A binder for this site on a helix-turn-helix protein from Phyllobacteriaceae had to suit a chemically mixed surface. Small nonpolar side chains and exposed backbone lay among acidic and basic groups, and burying a polar group is costly unless it finds a partner. All structures and binding effects described here were computed, and none was measured.

Target sequence: MGEIIEAITAALNSGANVITALRDAYGYSIEDLSTTSGLAVSEVEDLEAGNIDPAKLARLTASLGLPEGLGQPEETGMPARLAS

Starting antibody Fv: VH: EVKLHQSGAELVNPGASVKISCKAPGYSITYSLIEWVKQRPGHGLEWIGEILPGYGTTNYNEKFKDKATFTADTSSNTAYMQLSSLTSDDSAVYYCAKFPFYYWGQGTTVTVSS VL: DIELTQSPSSMYASLGERVTITCKASQDVRILLNWFQQKPGKSPKTLIYHASKLHDGVPSRFSGSGSGQDYSLIISSLEFEDMGIYYCLQIYSDISTFGGGTKLELK

In silico complex, binder last:
């Protein structure tokens, strides 16, 4: 499991979308992520298109047992503008 | 291992409000979906709703939208549920949990007096 | 809302007995179903997640199975400490719902 998380993190650091990184690391389709997370296919597609809803991403990452905060946008009220 | 610690028991008058806290010492709740659950004596478990503290995003069970209000303070690593306009039907044990419900708080008993 | 119907609502069983508790969902919940144990005076404790995966620290005598609308919790050989109430929960919908519970009492 640690190898998969390292691969996802490396892809994110290289600028990949979080959903794309997850699908590549797990070998999952959009439908596989939909099933595992409980999100609709359209919602997973929205996340992959860059429309990151924090609650939907939190549900997906928690369902997969991934580190919390993975791929989340900058927090409201946080001072750092370049959290990369 | 995540531990959720809730505030202590409350004895309150009808029509009043109560605010229950849920704290995770040593673990940031910023990106955690914090769940709230009601259990009346001798009854089952009922989902009230959830909050994502870092963004203030909430999702409520329709049954509880006029009863419960979720807030959070990420600087103190604490989530809150306020119950308003209390009646005897609100007497229950209230739990917080972290989605997907692997870790639960110890519960907070609310008793609404007559 | 997705309704979860547990069966039986209560039962008695002997030490060493195989116990099966069922949970039927009103619609497909895609294995996003968890099982919990609650002992008297305690908060719920997670046993099984994603229908069949054993949560860390839970004894191997517990197992889960099912898909679609039909799910089961199995205790292969009942122990004294397994007394309590068992609940299923679906997390498929963004409106989570619990089953009504199954009270397990030892003979």

Binder residues carry H: for the heavy chain or L: for the light chain and are numbered sequentially along each; target residues have no prefix. In the starting model, the heavy chain covered a helix bearing Pro54, Ala55, Ala58, Arg59 and Ala62, and the loop from Glu68 to Glu75. The light chain reached Ser34, Thr35, Gly38 and Arg59. Each new design was built from, and compared with, the best so far, called the working design.

The first design combined H:p.Tyr31Leu with H:p.Leu52Trp and was predicted to diminish binding. H:Tyr31 in CDR-H1 had rested against Glu68, Gly69 and Gln72, and H:Leu52 in CDR-H2 against Pro54, Ala55 and Ala58. The model could not place the variant reliably. Losing a broad ring at one position or adding bulk at the other could have been responsible.

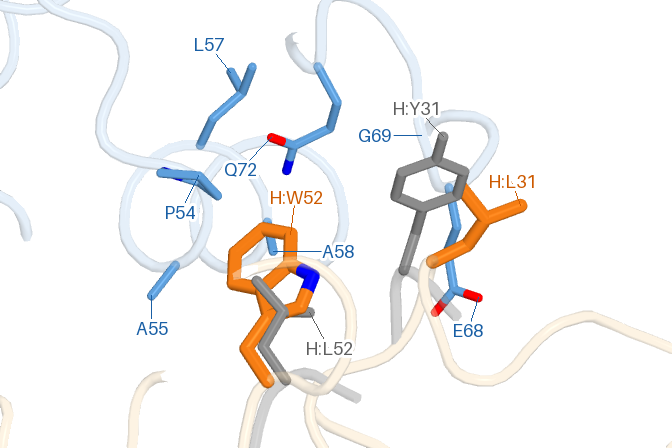
H:p.Tyr31Leu and H:p.Leu52Trp are overlaid on the earlier pose near Pro54, Ala58, Glu68 and Gln72, with old side chains gray, new ones orange and target residues blue. Only one of the repeated predictions is pictured each time, with dashes for its possible hydrogen bonds; the text goes by what most predictions agree on, which may be fewer bonds.

H:p.Leu52Arg with L:p.Asp94Glu also ranked lower, and its pose was uncertain. L:Asp94 in CDR-L3 had only grazed Arg59. A long, charged arginine on the nonpolar patch around Ala55 seemed the likelier problem, although the substitutions were not tested apart.

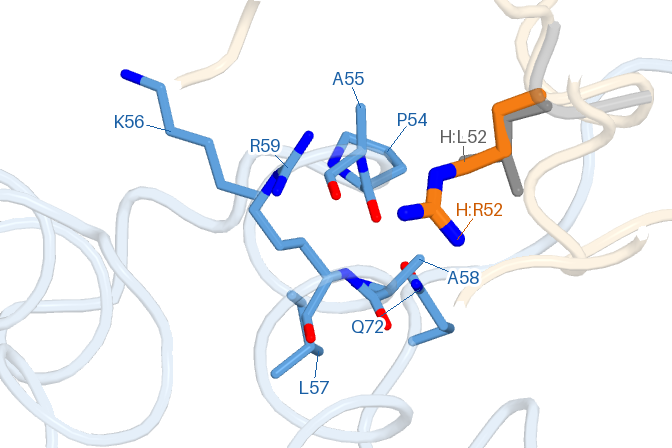
H:p.Leu52Arg is overlaid on the earlier pose beside Pro54, Ala55, Ala58 and Arg59.

On its own, L:p.Tyr92Arg was predicted to boost binding. The CDR-L3 tyrosine had leaned against Gly38, whereas arginine formed a hydrogen bond to that residue's backbone. Glycine offers little surface for a ring but leaves its backbone accessible, which plausibly favored a flexible donor. This became the working design.

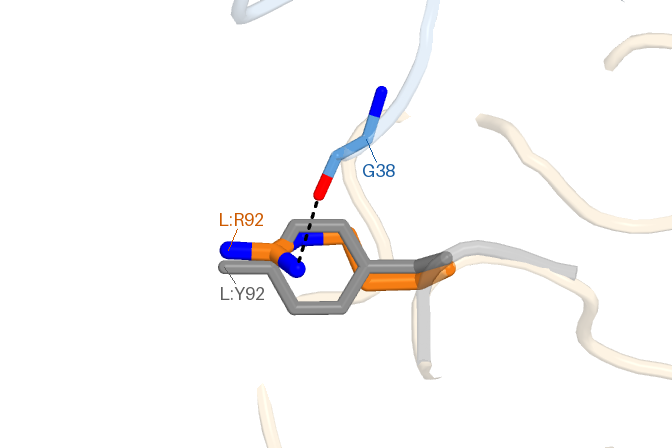
L:p.Tyr92Arg is shown beside Gly38.

Adding H:p.Thr30Ala and H:p.Thr57Lys brought a predicted gain. In CDR-H1, H:Thr30 had brushed Met78, while alanine settled against Pro79. Position 57 in CDR-H2 stayed peripheral, with lysine skimming Pro54 and Ala55 where threonine had skimmed Ala55. H:Tyr31 also gained a hydrogen bond to the Pro79 backbone, and H:Tyr55 reached Met78. The smaller alanine may have let this loop approach, but neither substitution could be credited alone. Both were kept.

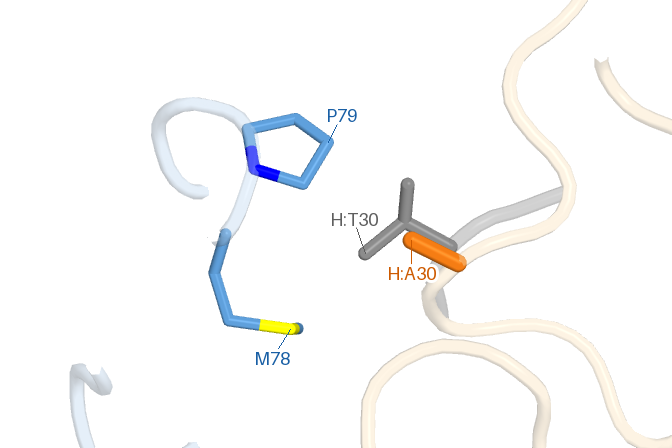
H:p.Thr30Ala is shown with Met78 and Pro79.

H:p.Lys57Val together with H:p.Phe99Asp was predicted to destabilize the complex severely. H:Phe99 in CDR-H3 had covered Arg59 and Ala62. The binder now adopted a different pose, with valine against Arg59 and aspartate just reaching Gly65. Although aspartate can pair with arginine, it apparently could not stand in for the ring here.

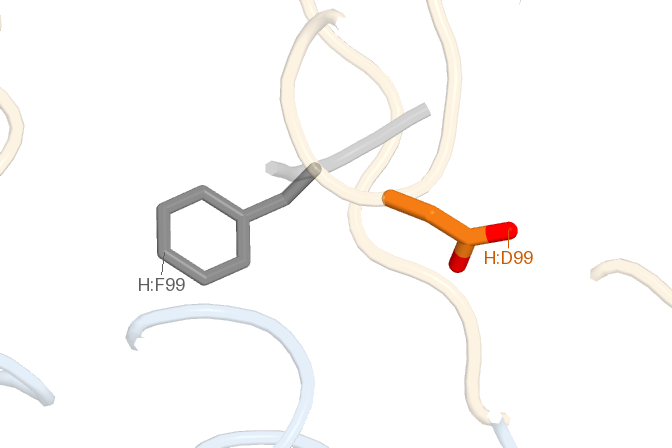
H:p.Phe99Asp is shown with the old binder overlaid on the new pose and no target residue close enough to draw.

With H:p.Leu33Gln and L:p.Asp94Ser, the antibody was much less likely to bind, by the model, and no dependable pose emerged. H:Leu33 in CDR-H1 had lain against Ala58 and Arg59, so glutamine may have put an amide where nonpolar contact was needed. Removing the charge of L:Asp94 near Arg59 could also have mattered.

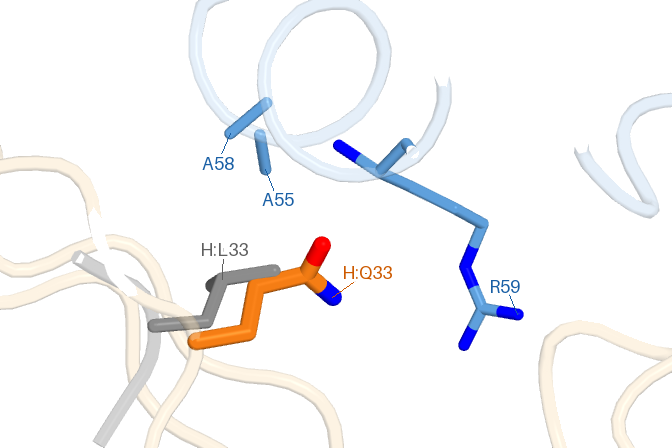
H:p.Leu33Gln is shown near Ala55, Ala58 and Arg59.

L:p.Arg30His plus L:p.Ser93Tyr left predicted binding essentially unchanged. In CDR-L1, histidine gave up the arginine's hydrogen bond to Ser34 and kept only slight contact with Thr35. Position 93 still bonded to Arg59 through its own backbone, which either residue could supply. H:Glu50 gained a salt bridge to Arg59, perhaps offsetting the loss. Neither substitution was retained.

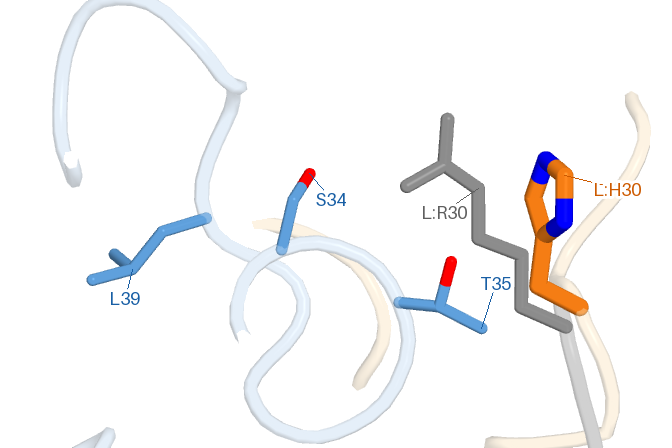
L:p.Arg30His is shown with Ser34, Thr35 and Leu39.

A large predicted loss followed H:p.Tyr31Asp and H:p.Ser32Lys, with no trustworthy pose. H:Tyr31 by then spanned Glu68, Gly69, Gln72, Met78 and Arg81 and bonded to the Pro79 backbone, while H:Ser32 bonded to Glu68. Aspartate probably covered too little and risked repelling Glu68, and lysine may have been too long for the serine's place.

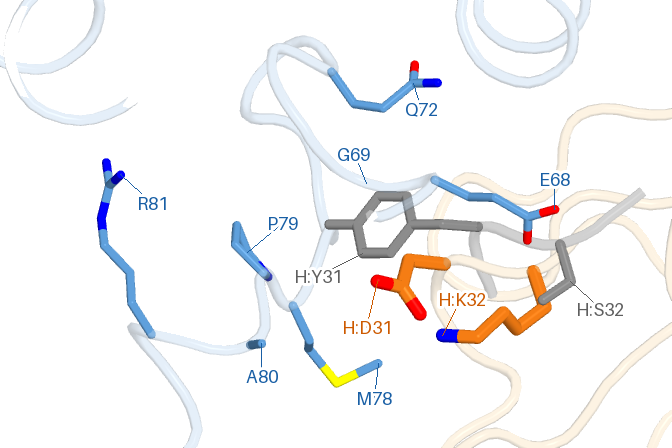
H:p.Tyr31Asp and H:p.Ser32Lys are shown near Glu68, Gln72, Pro79 and Arg81.

The single substitution H:p.Tyr27Gly ranked lower. The CDR-H1 tyrosine had formed a hydrogen bond to Glu68, and glycine made no lasting contact. The missing donor was a likely cause, though glycine may also have loosened the loop.

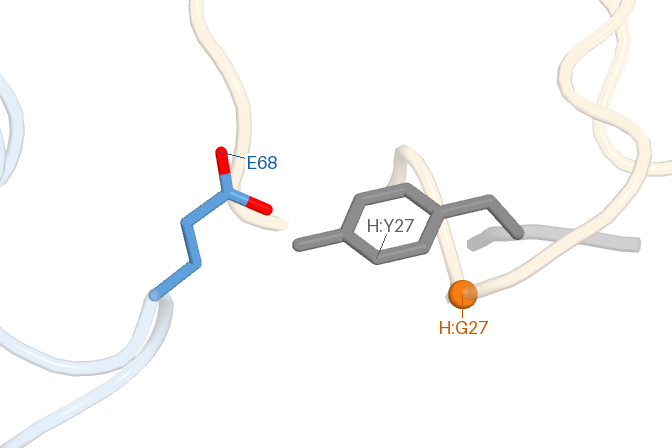
H:p.Tyr27Gly is shown beside Glu68.

Pairing L:p.Arg30His with L:p.Arg92Glu was predicted to diminish binding sharply. Histidine lost hold of Ser34 and Thr35, while glutamate merely brushed Gly38 and Arg59 and lacked the bond to the Gly38 backbone. Since histidine had been tolerated earlier, suspicion fell on glutamate, which cannot ordinarily donate to a carbonyl, or on losing both arginines together.

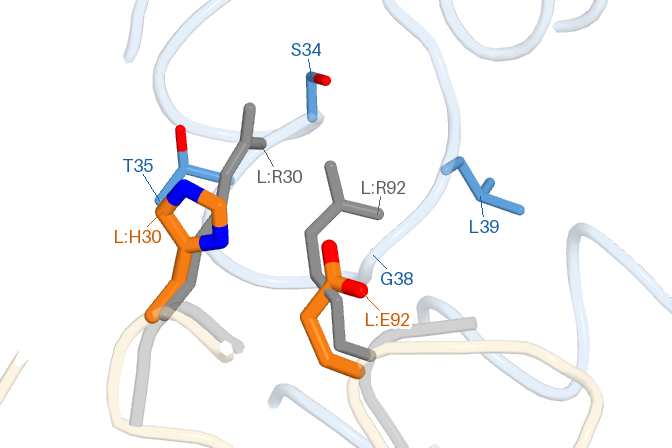
L:p.Arg30His and L:p.Arg92Glu are shown with Ser34, Thr35, Gly38 and Leu39.

H:p.Leu52Ile and H:p.Phe99Tyr gave a predicted loss. Isoleucine kept Pro54 but lost Ala55 and Ala58, while tyrosine preserved the contacts with Arg59 and Ala62. L:Ser93 lost its backbone bond to Arg59, though H:Leu33 reached Ala55 and H:Glu50 paired with Arg59. Branching nearer the backbone may have fitted position 52 poorly, but the added hydroxyl at 99 could not be excluded.

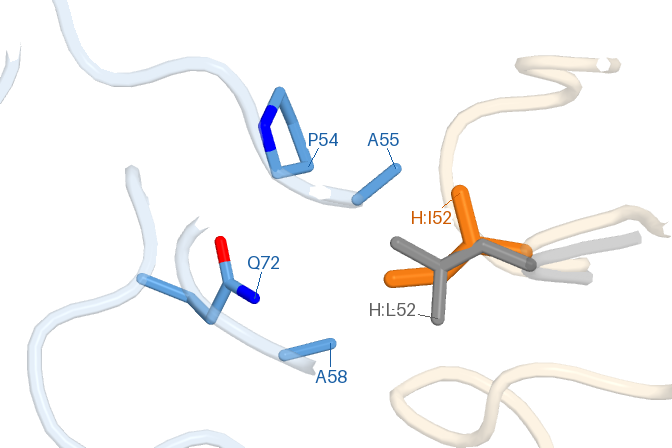
H:p.Leu52Ile is shown with Pro54, Ala55, Ala58 and Gln72.

The design carrying H:p.Tyr31Lys and L:p.Leu32Tyr ranked far lower and could not be positioned with confidence. Lysine offered a charge to complement Glu68 but no ring to spread across the loop. In CDR-L1, tyrosine may have crowded the spot where leucine had met Thr36.

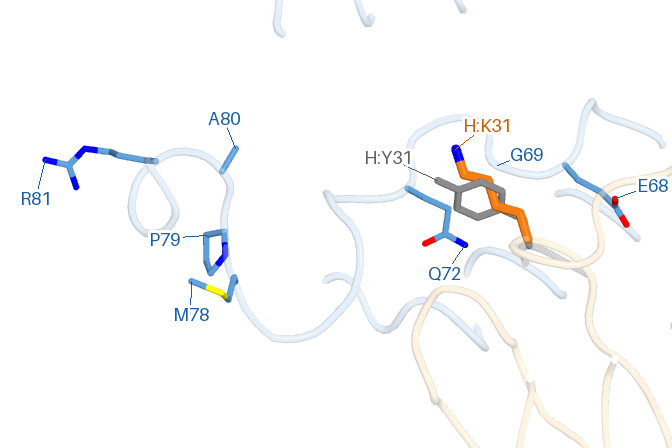
H:p.Tyr31Lys is shown near Glu68, Gln72, Met78, Pro79 and Arg81.

H:p.Tyr55His alone was predicted to destabilize the complex greatly. In CDR-H2, histidine preserved the contacts with Pro54 and Pro73, including the backbone hydrogen bond, but lost Gln72, Glu75 and Met78. H:Ala30 and H:Tyr31 also let go of Pro79, and H:Tyr31 of Met78. The larger ring therefore seemed to support its neighbors' contacts as well as its own.

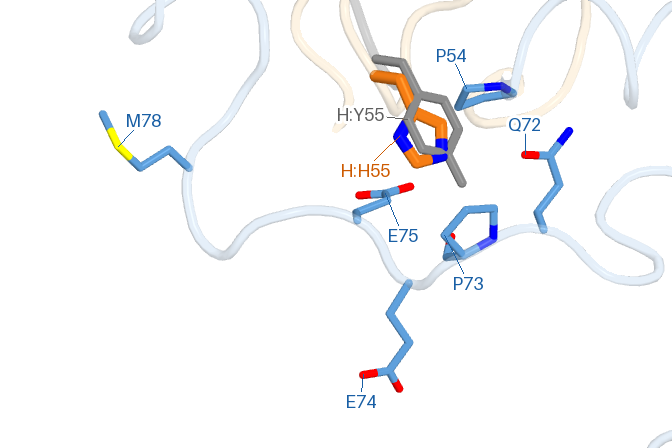
H:p.Tyr55His is shown among Pro54, Gln72, Pro73, Glu75 and Met78.

H:p.Phe99Leu made the antibody less likely to bind, by the model. Leucine still met Arg59 but no longer Ala62, and H:Leu52 lost Ala55. A salt bridge gained between H:Glu50 and Arg59 did not compensate, suggesting that the shape and reach of phenylalanine mattered beyond its hydrophobicity.

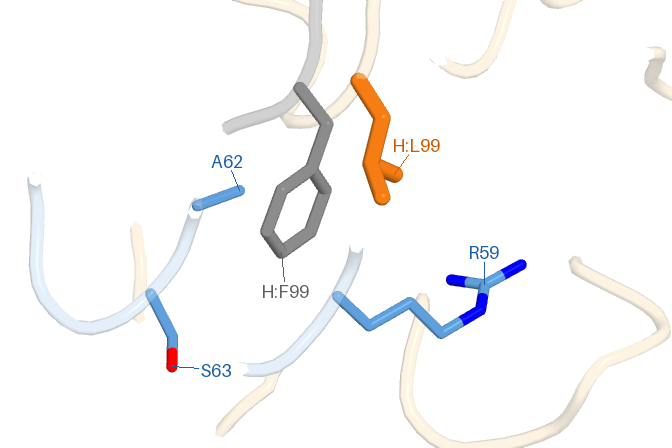
H:p.Phe99Leu is shown with Arg59, Ala62 and Ser63.

H:p.Ser28Thr with L:p.Leu32Asn was predicted to stabilize the complex. Position 28 in CDR-H1 remained marginal, just touching Pro79. Asparagine exchanged the leucine's contact with Thr36 for a hydrogen bond to the Thr35 backbone, and L:Arg30 gained bonds to the backbone of Gly38 and Leu39. A compact amide plausibly suited this helix end, although its effect was not isolated. Both substitutions entered the working design.

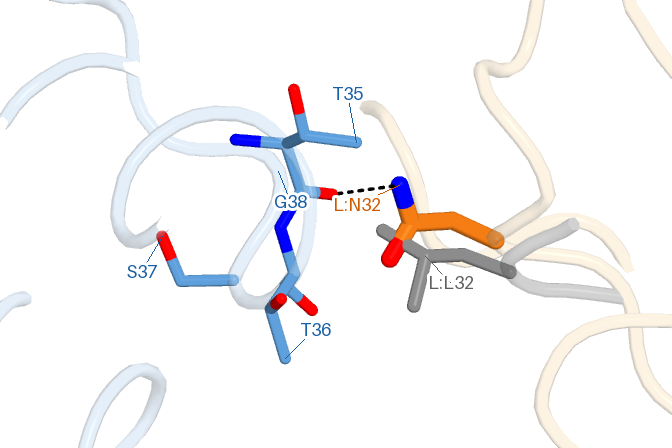
L:p.Leu32Asn is shown with Thr35, Thr36, Ser37 and Gly38.

L:p.Asn32Ile combined with L:p.Arg92Tyr produced a large predicted loss. Both new side chains lay against Gly38, which L:Arg92 had by then only grazed. The bond to Thr35 disappeared, as did that between L:Arg30 and Gly38. Nonpolar contact appeared to be a poor replacement for backbone hydrogen bonds here.

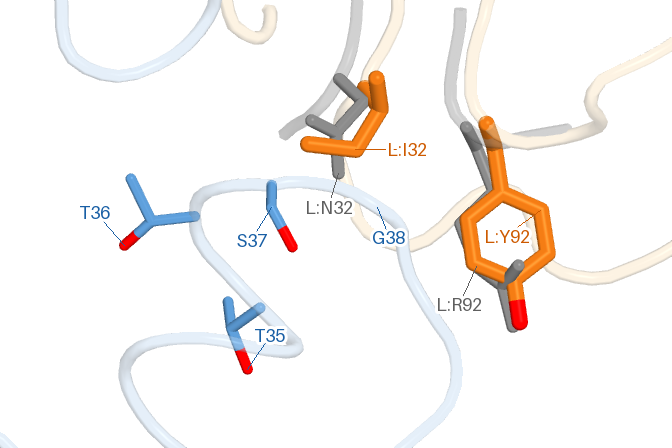
L:p.Asn32Ile and L:p.Arg92Tyr are shown with Thr35, Thr36, Ser37 and Gly38.

L:p.Arg30Lys ranked about level with the working design and was not adopted. Lysine lost the hydrogen bonds to Ser34, Gly38 and Leu39 and only brushed Thr35, while L:Arg92 moved against Gly38. The contacts did not explain why this cost so little.

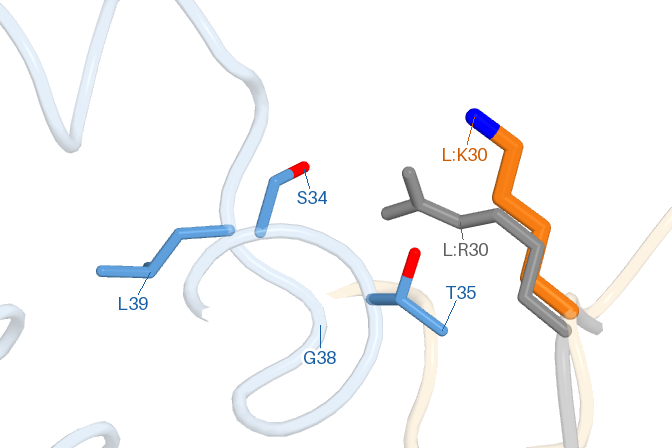
L:p.Arg30Lys is shown with Ser34, Thr35, Gly38 and Leu39.

The best design overall thus carried H:p.Ser28Thr, H:p.Thr30Ala, H:p.Thr57Lys, L:p.Leu32Asn and L:p.Tyr92Arg. It ranked far higher than the start, and its interface was modelled with confidence, including a salt bridge from H:Lys57 to Asp53.

Final sequence: VH: EVKLHQSGAELVNPGASVKISCKAPGYTIAYSLIEWVKQRPGHGLEWIGEILPGYGKTNYNEKFKDKATFTADTSSNTAYMQLSSLTSDDSAVYYCAKFPFYYWGQGTTVTVSS VL: DIELTQSPSSMYASLGERVTITCKASQDVRINLNWFQQKPGKSPKTLIYHASKLHDGVPSRFSGSGSGQDYSLIISSLEFEDMGIYYCLQIRSDISTFGGGTKLELK

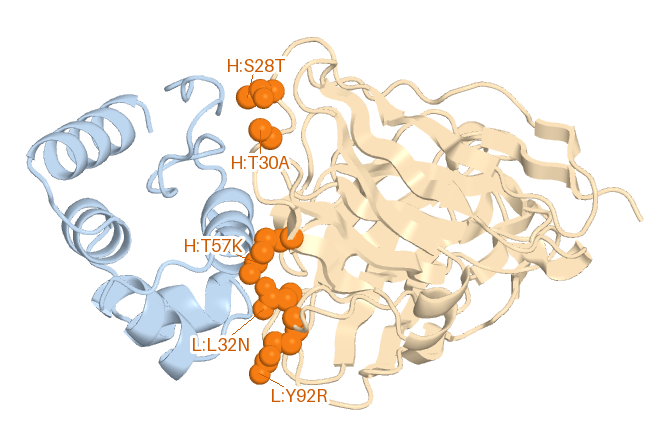
The whole final complex is shown with the target pale blue, the binder pale orange and side chains that differ from the start as orange spheres.

The predictions favored broad aromatic rings on the heavy chain: H:Tyr55 across Pro54 and the loop from Gln72 to Met78, H:Phe99 over Arg59 and Ala62, and, on evidence from paired substitutions, H:Tyr31 between Glu68 and Arg81. Paired substitutions also pointed to leucine at H:33 and H:52 against the helix, and to a small H:Ala30 beside Pro79. Polar partners suited the acidic residues, with H:Tyr27 and the unvaried H:Lys98 at Glu68, and H:Lys57 at Asp53.

On the light chain, the predictions favored donors near the backbone from Thr35 to Gly38, namely L:Asn32 and L:Arg92, while L:30 tolerated change despite its hydrogen bonds. They disfavored shrinking the key rings, putting charge or bulk on the nonpolar helix patch, and placing acidic or hydrophobic side chains where the target's backbone offered hydrogen bonds.